The binder covers a patch of loops on a phage tail fiber protein from Bacillaceae, where small nonpolar side chains lie among polar and charged ones. It is an antibody Fv, and residues are numbered sequentially along each chain. All structures and binding effects here are computed, and only experiments could confirm them.

Target sequence: MAMTDYLENKVLNAIFKGETYTGPSKFYLTLFTAGPDDTGGGTEVSDSAYVRQEIIFSDIMDGTVSNTNAIEFAPAAVNYGVITHIGIYDSQTGGNLLFYKQLAVPIVAGQSVGVSVQTGELTVSLD

Starting design, the first lead: VH: EVQLVESGGGLVQPGGSLRLSCAASGFDIRYEAIHWVRQAPGKGLEWVAGIRALVKETYYADSVKGRFTISADTSKNTAYLQMNSLRAEDTAVYYCARSLLSLYSKMDYWGQGTLVTVSS VL: DIQMTQSPSSLSASVGDRVTITCRASQDVINYLAWYQQKPGKAPKLLISWAASLESGVPSRFSGSGSGTDFTLTISSLQPEDFATYYCQQYFSTLYTFGQGTKVEIK

Co-folded model of the target and the binder:
Amino acid sequence: MAMTDYLENKVLNAIFKGETYTGPSKFYLTLFTAGPDDTGGGTEVSDSAYVRQEIIFSDIMDGTVSNTNAIEFAPAAVNYGVITHIGIYDSQTGGNLLFYKQLAVPIVAGQSVGVSVQTGELTVSLD
Amino acid sequence: EVQLVESGGGLVQPGGSLRLSCAASGFDIRYEAIHWVRQAPGKGLEWVAGIRALVKETYYADSVKGRFTISADTSKNTAYLQMNSLRAEDTAVYYCARSLLSLYSKMDYWGQGTLVTVSS
Amino acid sequence: DIQMTQSPSSLSASVGDRVTITCRASQDVINYLAWYQQKPGKAPKLLISWAASLESGVPSRFSGSGSGTDFTLTISSLQPEDFATYYCQQYFSTLYTFGQGTKVEIK
Repeated sequence: MAMTDYLENKVLNAIFKGETYTGPSKFYLTLFTAGPDDTGGGTEVSDSAYVRQEIIFSDIMDGTVSNTNAIEFAPAAVNYGVITHIGIYDSQTGGNLLFYKQLAVPIVAGQSVGVSVQTGELTVSLD
Repeated sequence: EVQLVESGGGLVQPGGSLRLSCAASGFDIRYEAIHWVRQAPGKGLEWVAGIRALVKETYYADSVKGRFTISADTSKNTAYLQMNSLRAEDTAVYYCARSLLSLYSKMDYWGQGTLVTVSS
Repeated sequence: DIQMTQSPSSLSASVGDRVTITCRASQDVINYLAWYQQKPGKAPKLLISWAASLESGVPSRFSGSGSGTDFTLTISSLQPEDFATYYCQQYFSTLYTFGQGTKVEIK
């Protein structure tokens, strides 16, 4: 996954400028129909059934974390659209985009179609 | 195969205490949420408490808050319900049930229940 | 708390009948609604999740519909094994609540 400028600047300031970065207490998986970039942005899903879903990460092993929880988005009430990207936010609403990734295969999520992520399928690595 | 087996039910006097156990097999309770749901004789289902053991979060219905404590021993793959200050209206069959660890989840597997009777 | 109200409390029906059970939430739960079947002396069994998604192994005569505050469970052709009590449950809140139940009896 790609790190955003927001998080990169926090990390670089902590390493090279002696600033403190306090990580979020909770993390949320988000779905996009048009991609964010390093500055954030993109088009997040806006269907009434869509709620950002909590990610509970594993212990860190060799610079890698993965989701310990199976993640299940509600089936779309109307249409999630064509999901091209996923992201990790530090809040259920609003907040800051920390990581994002373009999906290798977009997910078409029309009415009554849900999105799920099995335990261990979402991985974030540094280096 | 996923299984949940409740134990520890019995007869207890009002004001007394009892500890229920929910032994899980076929999955690791660190990665799923465990709930207690009770059913008074001839009545409907009432959710009582839930635990997300991995993140150490517990939830209680107002009717039991302050009297009941849900906990887990992940090394034994077992959840518990400590029931204190028991009242006649706590008489019920107590089921444990599983849901996804994430919030906003339905209960996909249930145990067979253990009967708690609070009576003089 | 989100209150769940089922109607009717009980009904009598014959094998082959179409049975409809309703569930009303006190506030919008979107599609975060499950239906359970419970036979006497047994634990509840999950039938339907997300208001309309049939769980694996559940017969196709069961269907769910609705969103927001009003939900319906339908049994298109009642079978002898379907005489049970049915519960709706919302999971839009971490304080989960069930409806009062609907008992389906043999006429």

## Design 1: heavy-chain 55

Following heavy-chain V55I in CDR-H2, the complex is predicted to be about equally stable. Both valine and isoleucine rest against target I56, so the extra carbon apparently adds little to this hydrophobic contact. Valine stays.

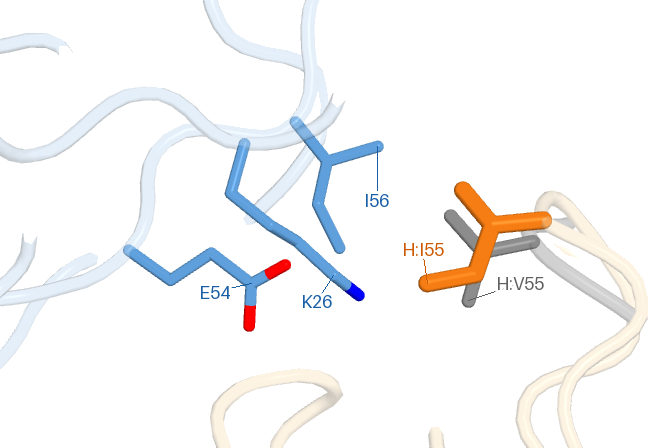
Heavy-chain V55I near target K26, E54 and I56, with the old side chain gray, the new one orange and target residues blue. The close-ups each come from a single predicted structure, whose polar contacts are dashed; some don't hold up in repeat predictions, and the text doesn't count them.

## Design 2: heavy-chain 52, light-chain 32

With heavy-chain R52K and light-chain Y32H, the predicted hold on the target loosens sharply, and no reliable pose emerges. In the current lead, R52 forms a salt bridge with target E54, despite the like charge of target K26 nearby. Y32 hydrogen-bonds to the backbone of target A49 and lies against A74. Both new side chains have less reach, which could disrupt either site. Neither is kept.

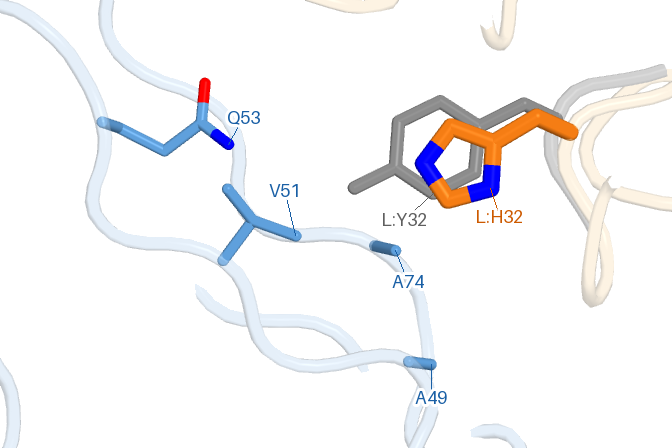
Light-chain Y32H near target A49, V51, Q53 and A74.

## Design 3: heavy-chain 100 and 101

With heavy-chain L100Y and L101Y in CDR-H3, the binder is expected to hold the target far less firmly. L100 ordinarily lies against target E72, and L101 against I56 and N69. Two rigid rings may be too bulky here, but the variant has no dependable pose to test that idea. The leucines stay.

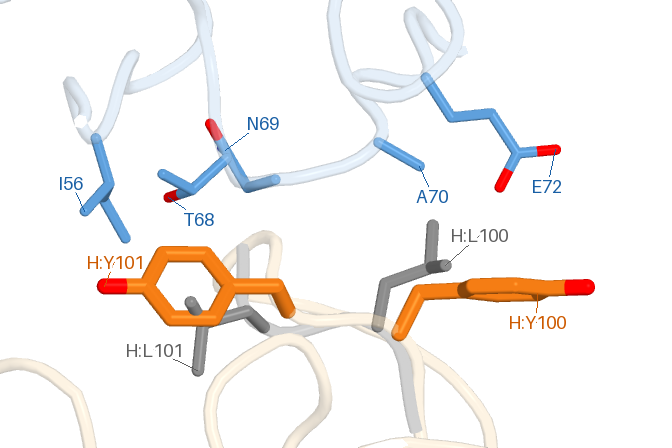
Heavy-chain L100Y and L101Y, laid onto the earlier design's pose, near target I56, N69 and E72.

## Design 4: light-chain 30

Light-chain I30P in CDR-L1 is predicted to bind more tightly than the current lead. Proline meets target S48 and A49 as isoleucine did, and light-chain Y32 gains packing against A49. Because proline restricts backbone motion, it may steady the loop in a suitable shape. This design becomes the current lead.

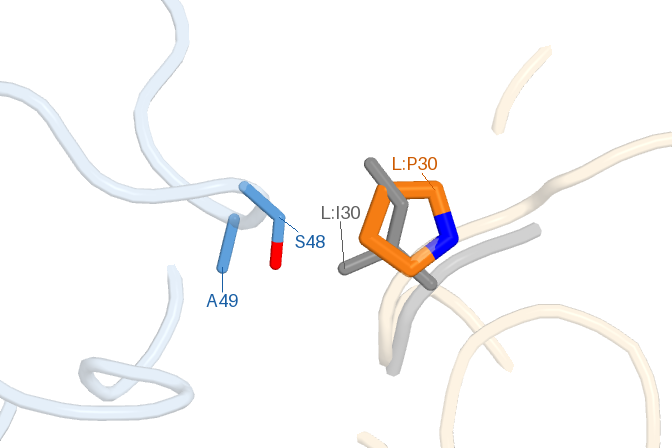
Light-chain I30P beside target S48 and A49.

## Design 5: heavy-chain 104, light-chain 31

Following heavy-chain Y104F and light-chain N31L, the modelled complex is much less stable. Phenylalanine settles against target Q92, which tyrosine only grazed. Leucine contacts target P75 and A77, but cannot make asparagine's hydrogen bond to the P75 backbone. Losing that bond may outweigh the added packing, although the replacements are not separated here. Both are dropped.

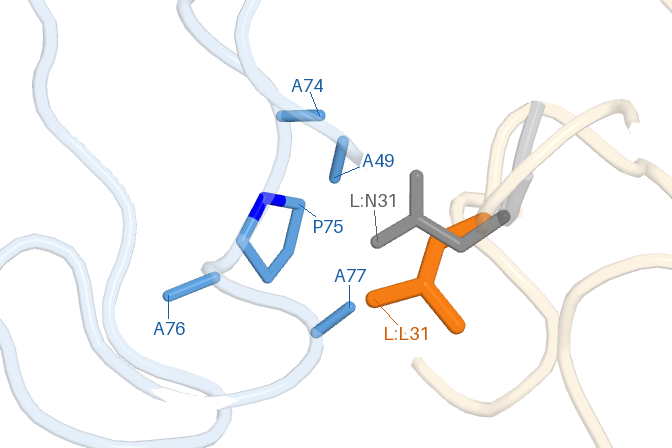
Light-chain N31L near target A74, P75 and A77.

## Design 6: heavy-chain 31 and 101

With heavy-chain Y31K and L101G, the computed hold loosens. Y31 in CDR-H1 rests on target T68, which lysine scarcely reaches. Glycine gives up leucine's packing against target I56 and N69, leaving only a faint touch on I56. Both replacements uncover target surface, a likely source of the loss, and neither is kept.

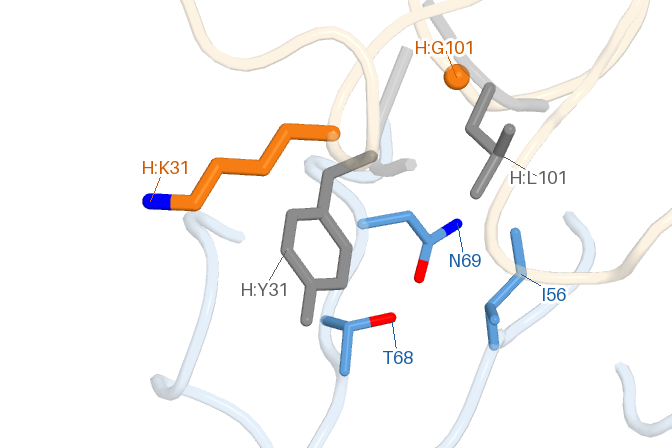
Heavy-chain L101G and Y31K near target I56, T68 and N69.

## Design 7: heavy-chain 104, light-chain 92

With heavy-chain Y104V and light-chain F92Y, the binder is predicted to hold the target less firmly. Valine makes no lasting contact where tyrosine brushed target Q92. In CDR-L3, the new tyrosine lies more fully against target V51 than phenylalanine did. These contacts do not readily explain the decline. The current lead stands.

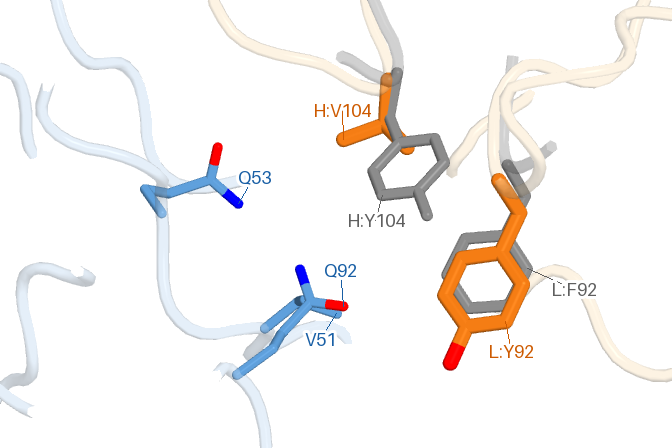
Light-chain F92Y and heavy-chain Y104V near target V51, Q53 and Q92.

## Design 8: heavy-chain 57, light-chain 50

Heavy-chain E57D with light-chain W50R is predicted to bind far more loosely than the current lead, and its pose is uncertain. E57 normally pairs with target K26, while W50 in CDR-L2 spreads across target E72, A74 and P75. The shorter aspartate may strain the salt bridge, and arginine may poorly replace a broad aromatic face. Both are discarded.

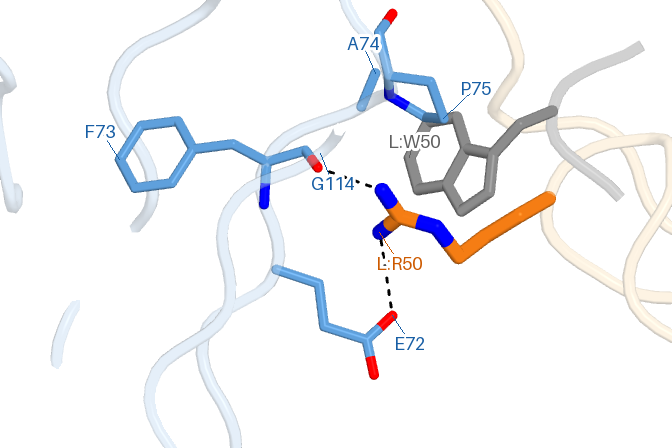
Light-chain W50R near target E72, A74 and P75.

## Design 9: light-chain 31

Following light-chain N31Y, the complex is computed to be much less stable. Tyrosine trades the hydrogen bond to the target P75 backbone for packing against A49 and A77. Light-chain Y32 gains contact with target V51 but loses its bond to the A49 backbone. Light-chain P30 leaves target S48, and heavy-chain L54 leaves target I56. Such scattered losses suggest that the ring shifts the whole binder. Asparagine stays.

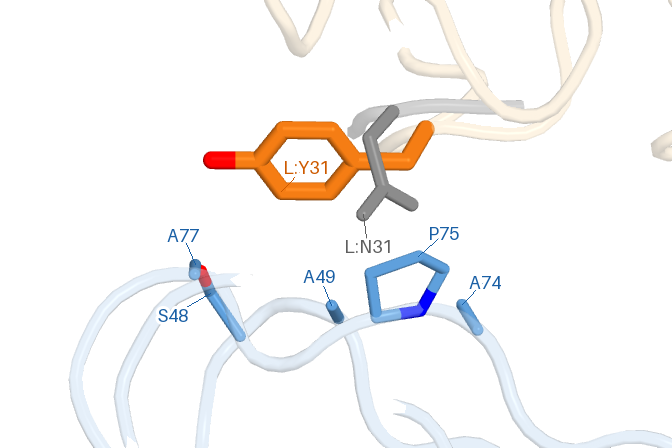
Light-chain N31Y near target S48, A49, P75 and A77.

## Design 10: heavy-chain 102

With heavy-chain S102E, the predicted hold loosens. Serine hydrogen-bonds to target N69, whereas glutamate lies against target I71 and E72 and bonds to the E72 backbone. Placing a negative charge beside another glutamate may cost more than these contacts return. Serine stays.

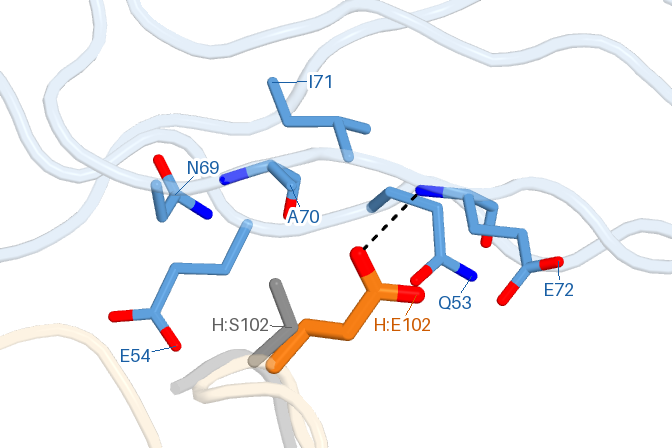
Heavy-chain S102E near target N69, I71 and E72.

## Design 11: heavy-chain 101 and 104

With heavy-chain L101I and Y104M, the binder is expected to hold the target more firmly. Isoleucine preserves leucine's contacts with target I56 and N69. Flexible, nonpolar methionine reaches target V51, whereas tyrosine only skimmed Q92. Better hydrophobic fit at either position could explain the gain. Both replacements enter the current lead.

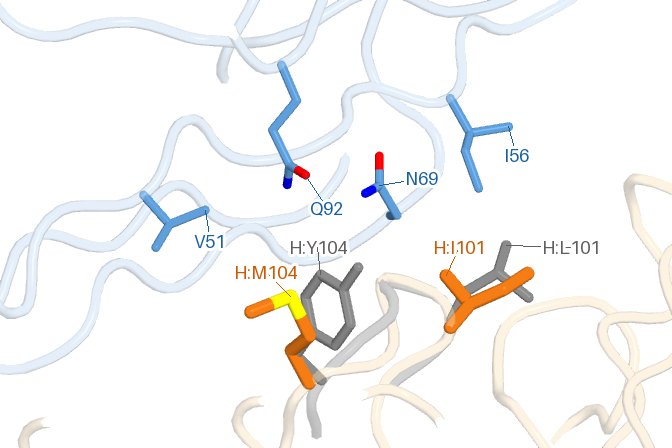
Heavy-chain L101I and Y104M near target V51, I56, N69 and Q92.

## Design 12: light-chain 32 and 92

Light-chain Y32R with F92Q is predicted to bind more loosely than the current lead. Arginine retains the hydrogen bond to the target A49 backbone but loses tyrosine's packing against A49 and A74. Glutamine lacks even phenylalanine's slight contact with target V51. Polar side chains seem poorly matched to this nonpolar patch, and both are dropped.

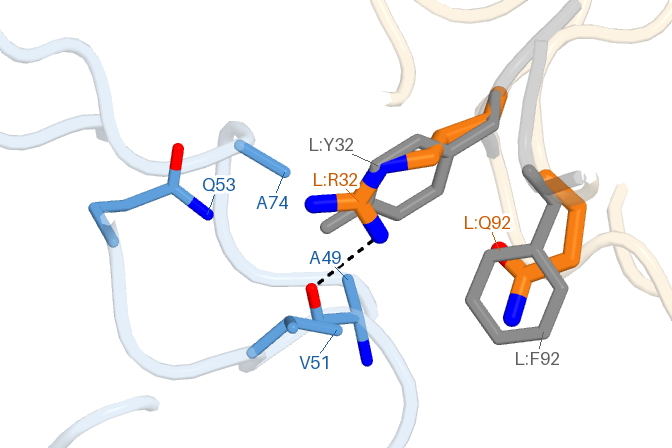
Light-chain Y32R and F92Q near target A49, V51 and A74.

## Design 13: heavy-chain 104, light-chain 32

Following heavy-chain M104L and light-chain Y32V, the complex is predicted to be far less stable, with no trustworthy pose. Valine has neither the hydroxyl nor the ring with which tyrosine engages target A49 and A74. Branched leucine may also reach target V51 less easily than methionine. Either could contribute, and neither is kept.

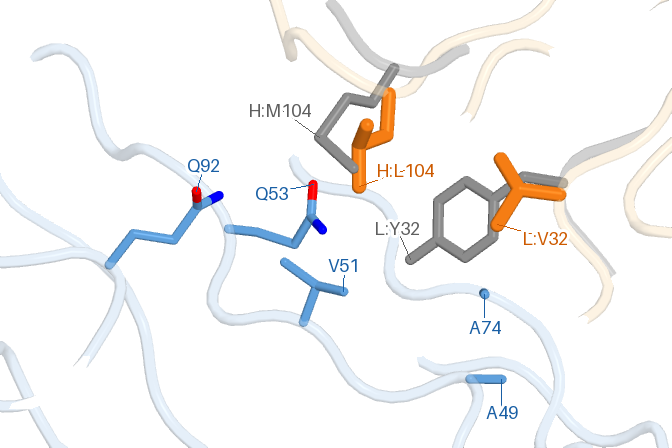
Light-chain Y32V and heavy-chain M104L near target A49, V51 and A74.

## Design 14: heavy-chain 31, light-chain 32

With heavy-chain Y31R and light-chain Y32S, the modelled hold loosens greatly. Arginine only brushes target T68, where tyrosine packed. Serine loses the contacts with target A49 and A74, presumably because its hydroxyl cannot reach as far, and heavy-chain M104 comes away from target V51. Both tyrosines stay.

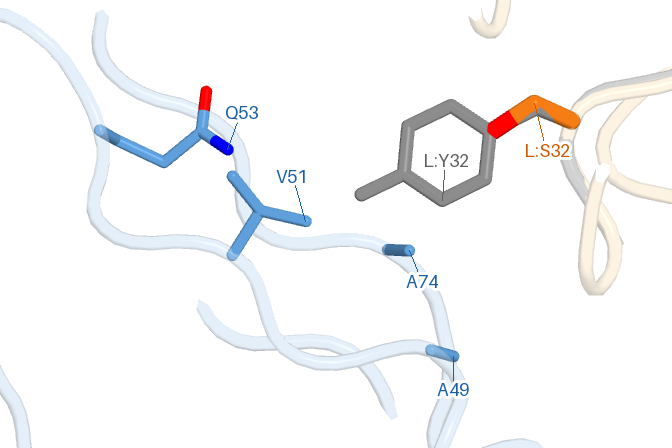
Light-chain Y32S near target A49, V51 and A74.

## Design 15: heavy-chain 101, light-chain 31

With heavy-chain I101L and light-chain N31L, the binder is computed to hold the target less firmly. The restored heavy-chain leucine contacts target I56 and N69 as isoleucine did, and heavy-chain S102 regains a hydrogen bond to N69. Light-chain L31 rests on target P75 without bonding to its backbone. That missing bond is a plausible cause, consistent with designs 5 and 9, although the reversion may contribute. The current lead stands.

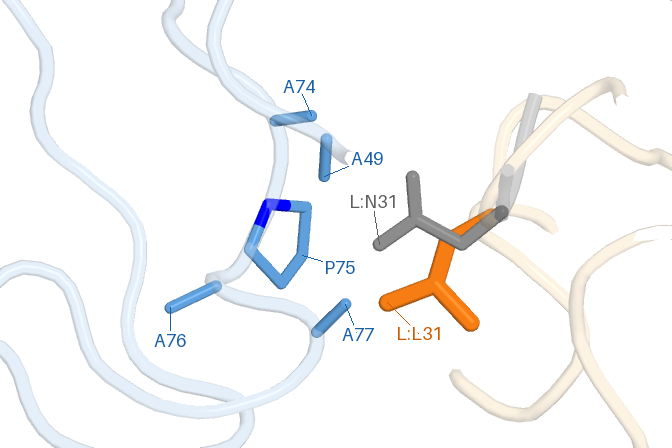
Light-chain N31L beside target A74, P75 and A77.

## Design 16: light-chain 53 and 92

Light-chain S53I with F92W is predicted to bind more tightly than the current lead. Isoleucine, like serine, only grazes target P75. Tryptophan's larger ring covers target V51, which phenylalanine hardly reached, while heavy-chain M104 loses its contact there. The ring may shield V51 more effectively, but neither replacement is tested alone. Both are carried forward.

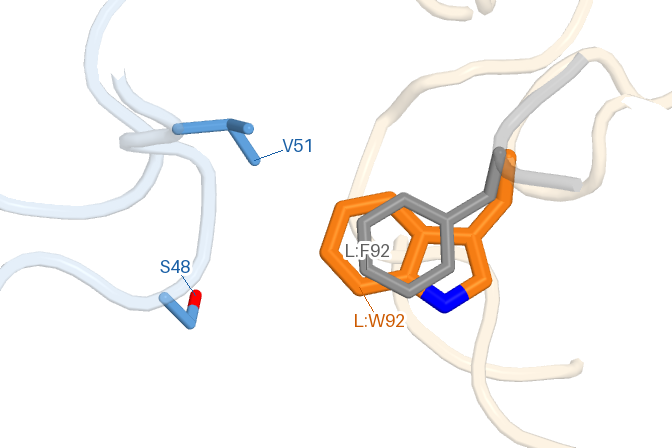
Light-chain F92W near target S48 and V51.

## The resulting binder

Design 16 is the best overall and is predicted to bind far better than the start. It carries heavy-chain L101I and Y104M, with light-chain I30P, S53I and F92W.

Final sequence: VH: EVQLVESGGGLVQPGGSLRLSCAASGFDIRYEAIHWVRQAPGKGLEWVAGIRALVKETYYADSVKGRFTISADTSKNTAYLQMNSLRAEDTAVYYCARSLISLMSKMDYWGQGTLVTVSS VL: DIQMTQSPSSLSASVGDRVTITCRASQDVPNYLAWYQQKPGKAPKLLISWAAILESGVPSRFSGSGSGTDFTLTISSLQPEDFATYYCQQYWSTLYTFGQGTKVEIK

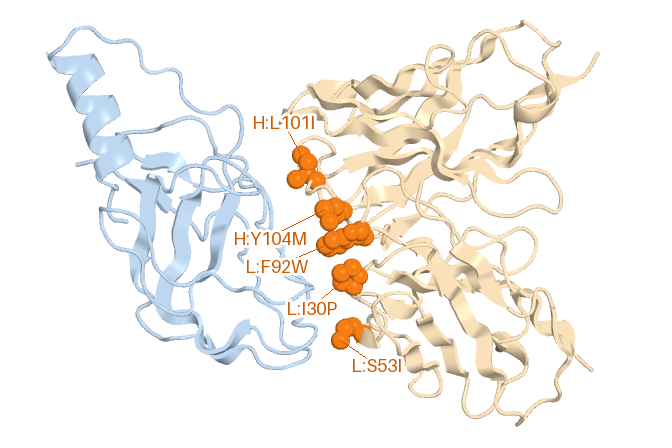
The final complex, with the target pale blue, the binder pale orange and side chains that differ from the start as orange spheres.

## What the target favors

On the light chain, the predictions favor proline at 30 against target S48 and A49, and asparagine at 31 to bond with the target P75 backbone. Tyrosine at 32 supplies both packing and a hydrogen bond at target A49. Light-chain tryptophans at 50 and 92 cover target A74 and P75, and V51, respectively.

On the heavy chain, they favor aliphatic side chains at 54, 55 and 101 around target I56, leucine at 100 against target E72, and tyrosine at 31 on target T68. Heavy-chain R52, E57 and K106 complement the charges of target E54, K26 and E72, respectively.

The clearest changes to avoid, each predicted to weaken binding on its own, are tyrosine at light-chain 31 and glutamate at heavy-chain 102. Paired replacements also caution against removing light-chain Y32 or heavy-chain Y31, or placing two rings at heavy-chain 100 and 101. Overall, the predictions favor closer nonpolar fit that preserves the light chain's hydrogen bonds to the target backbone.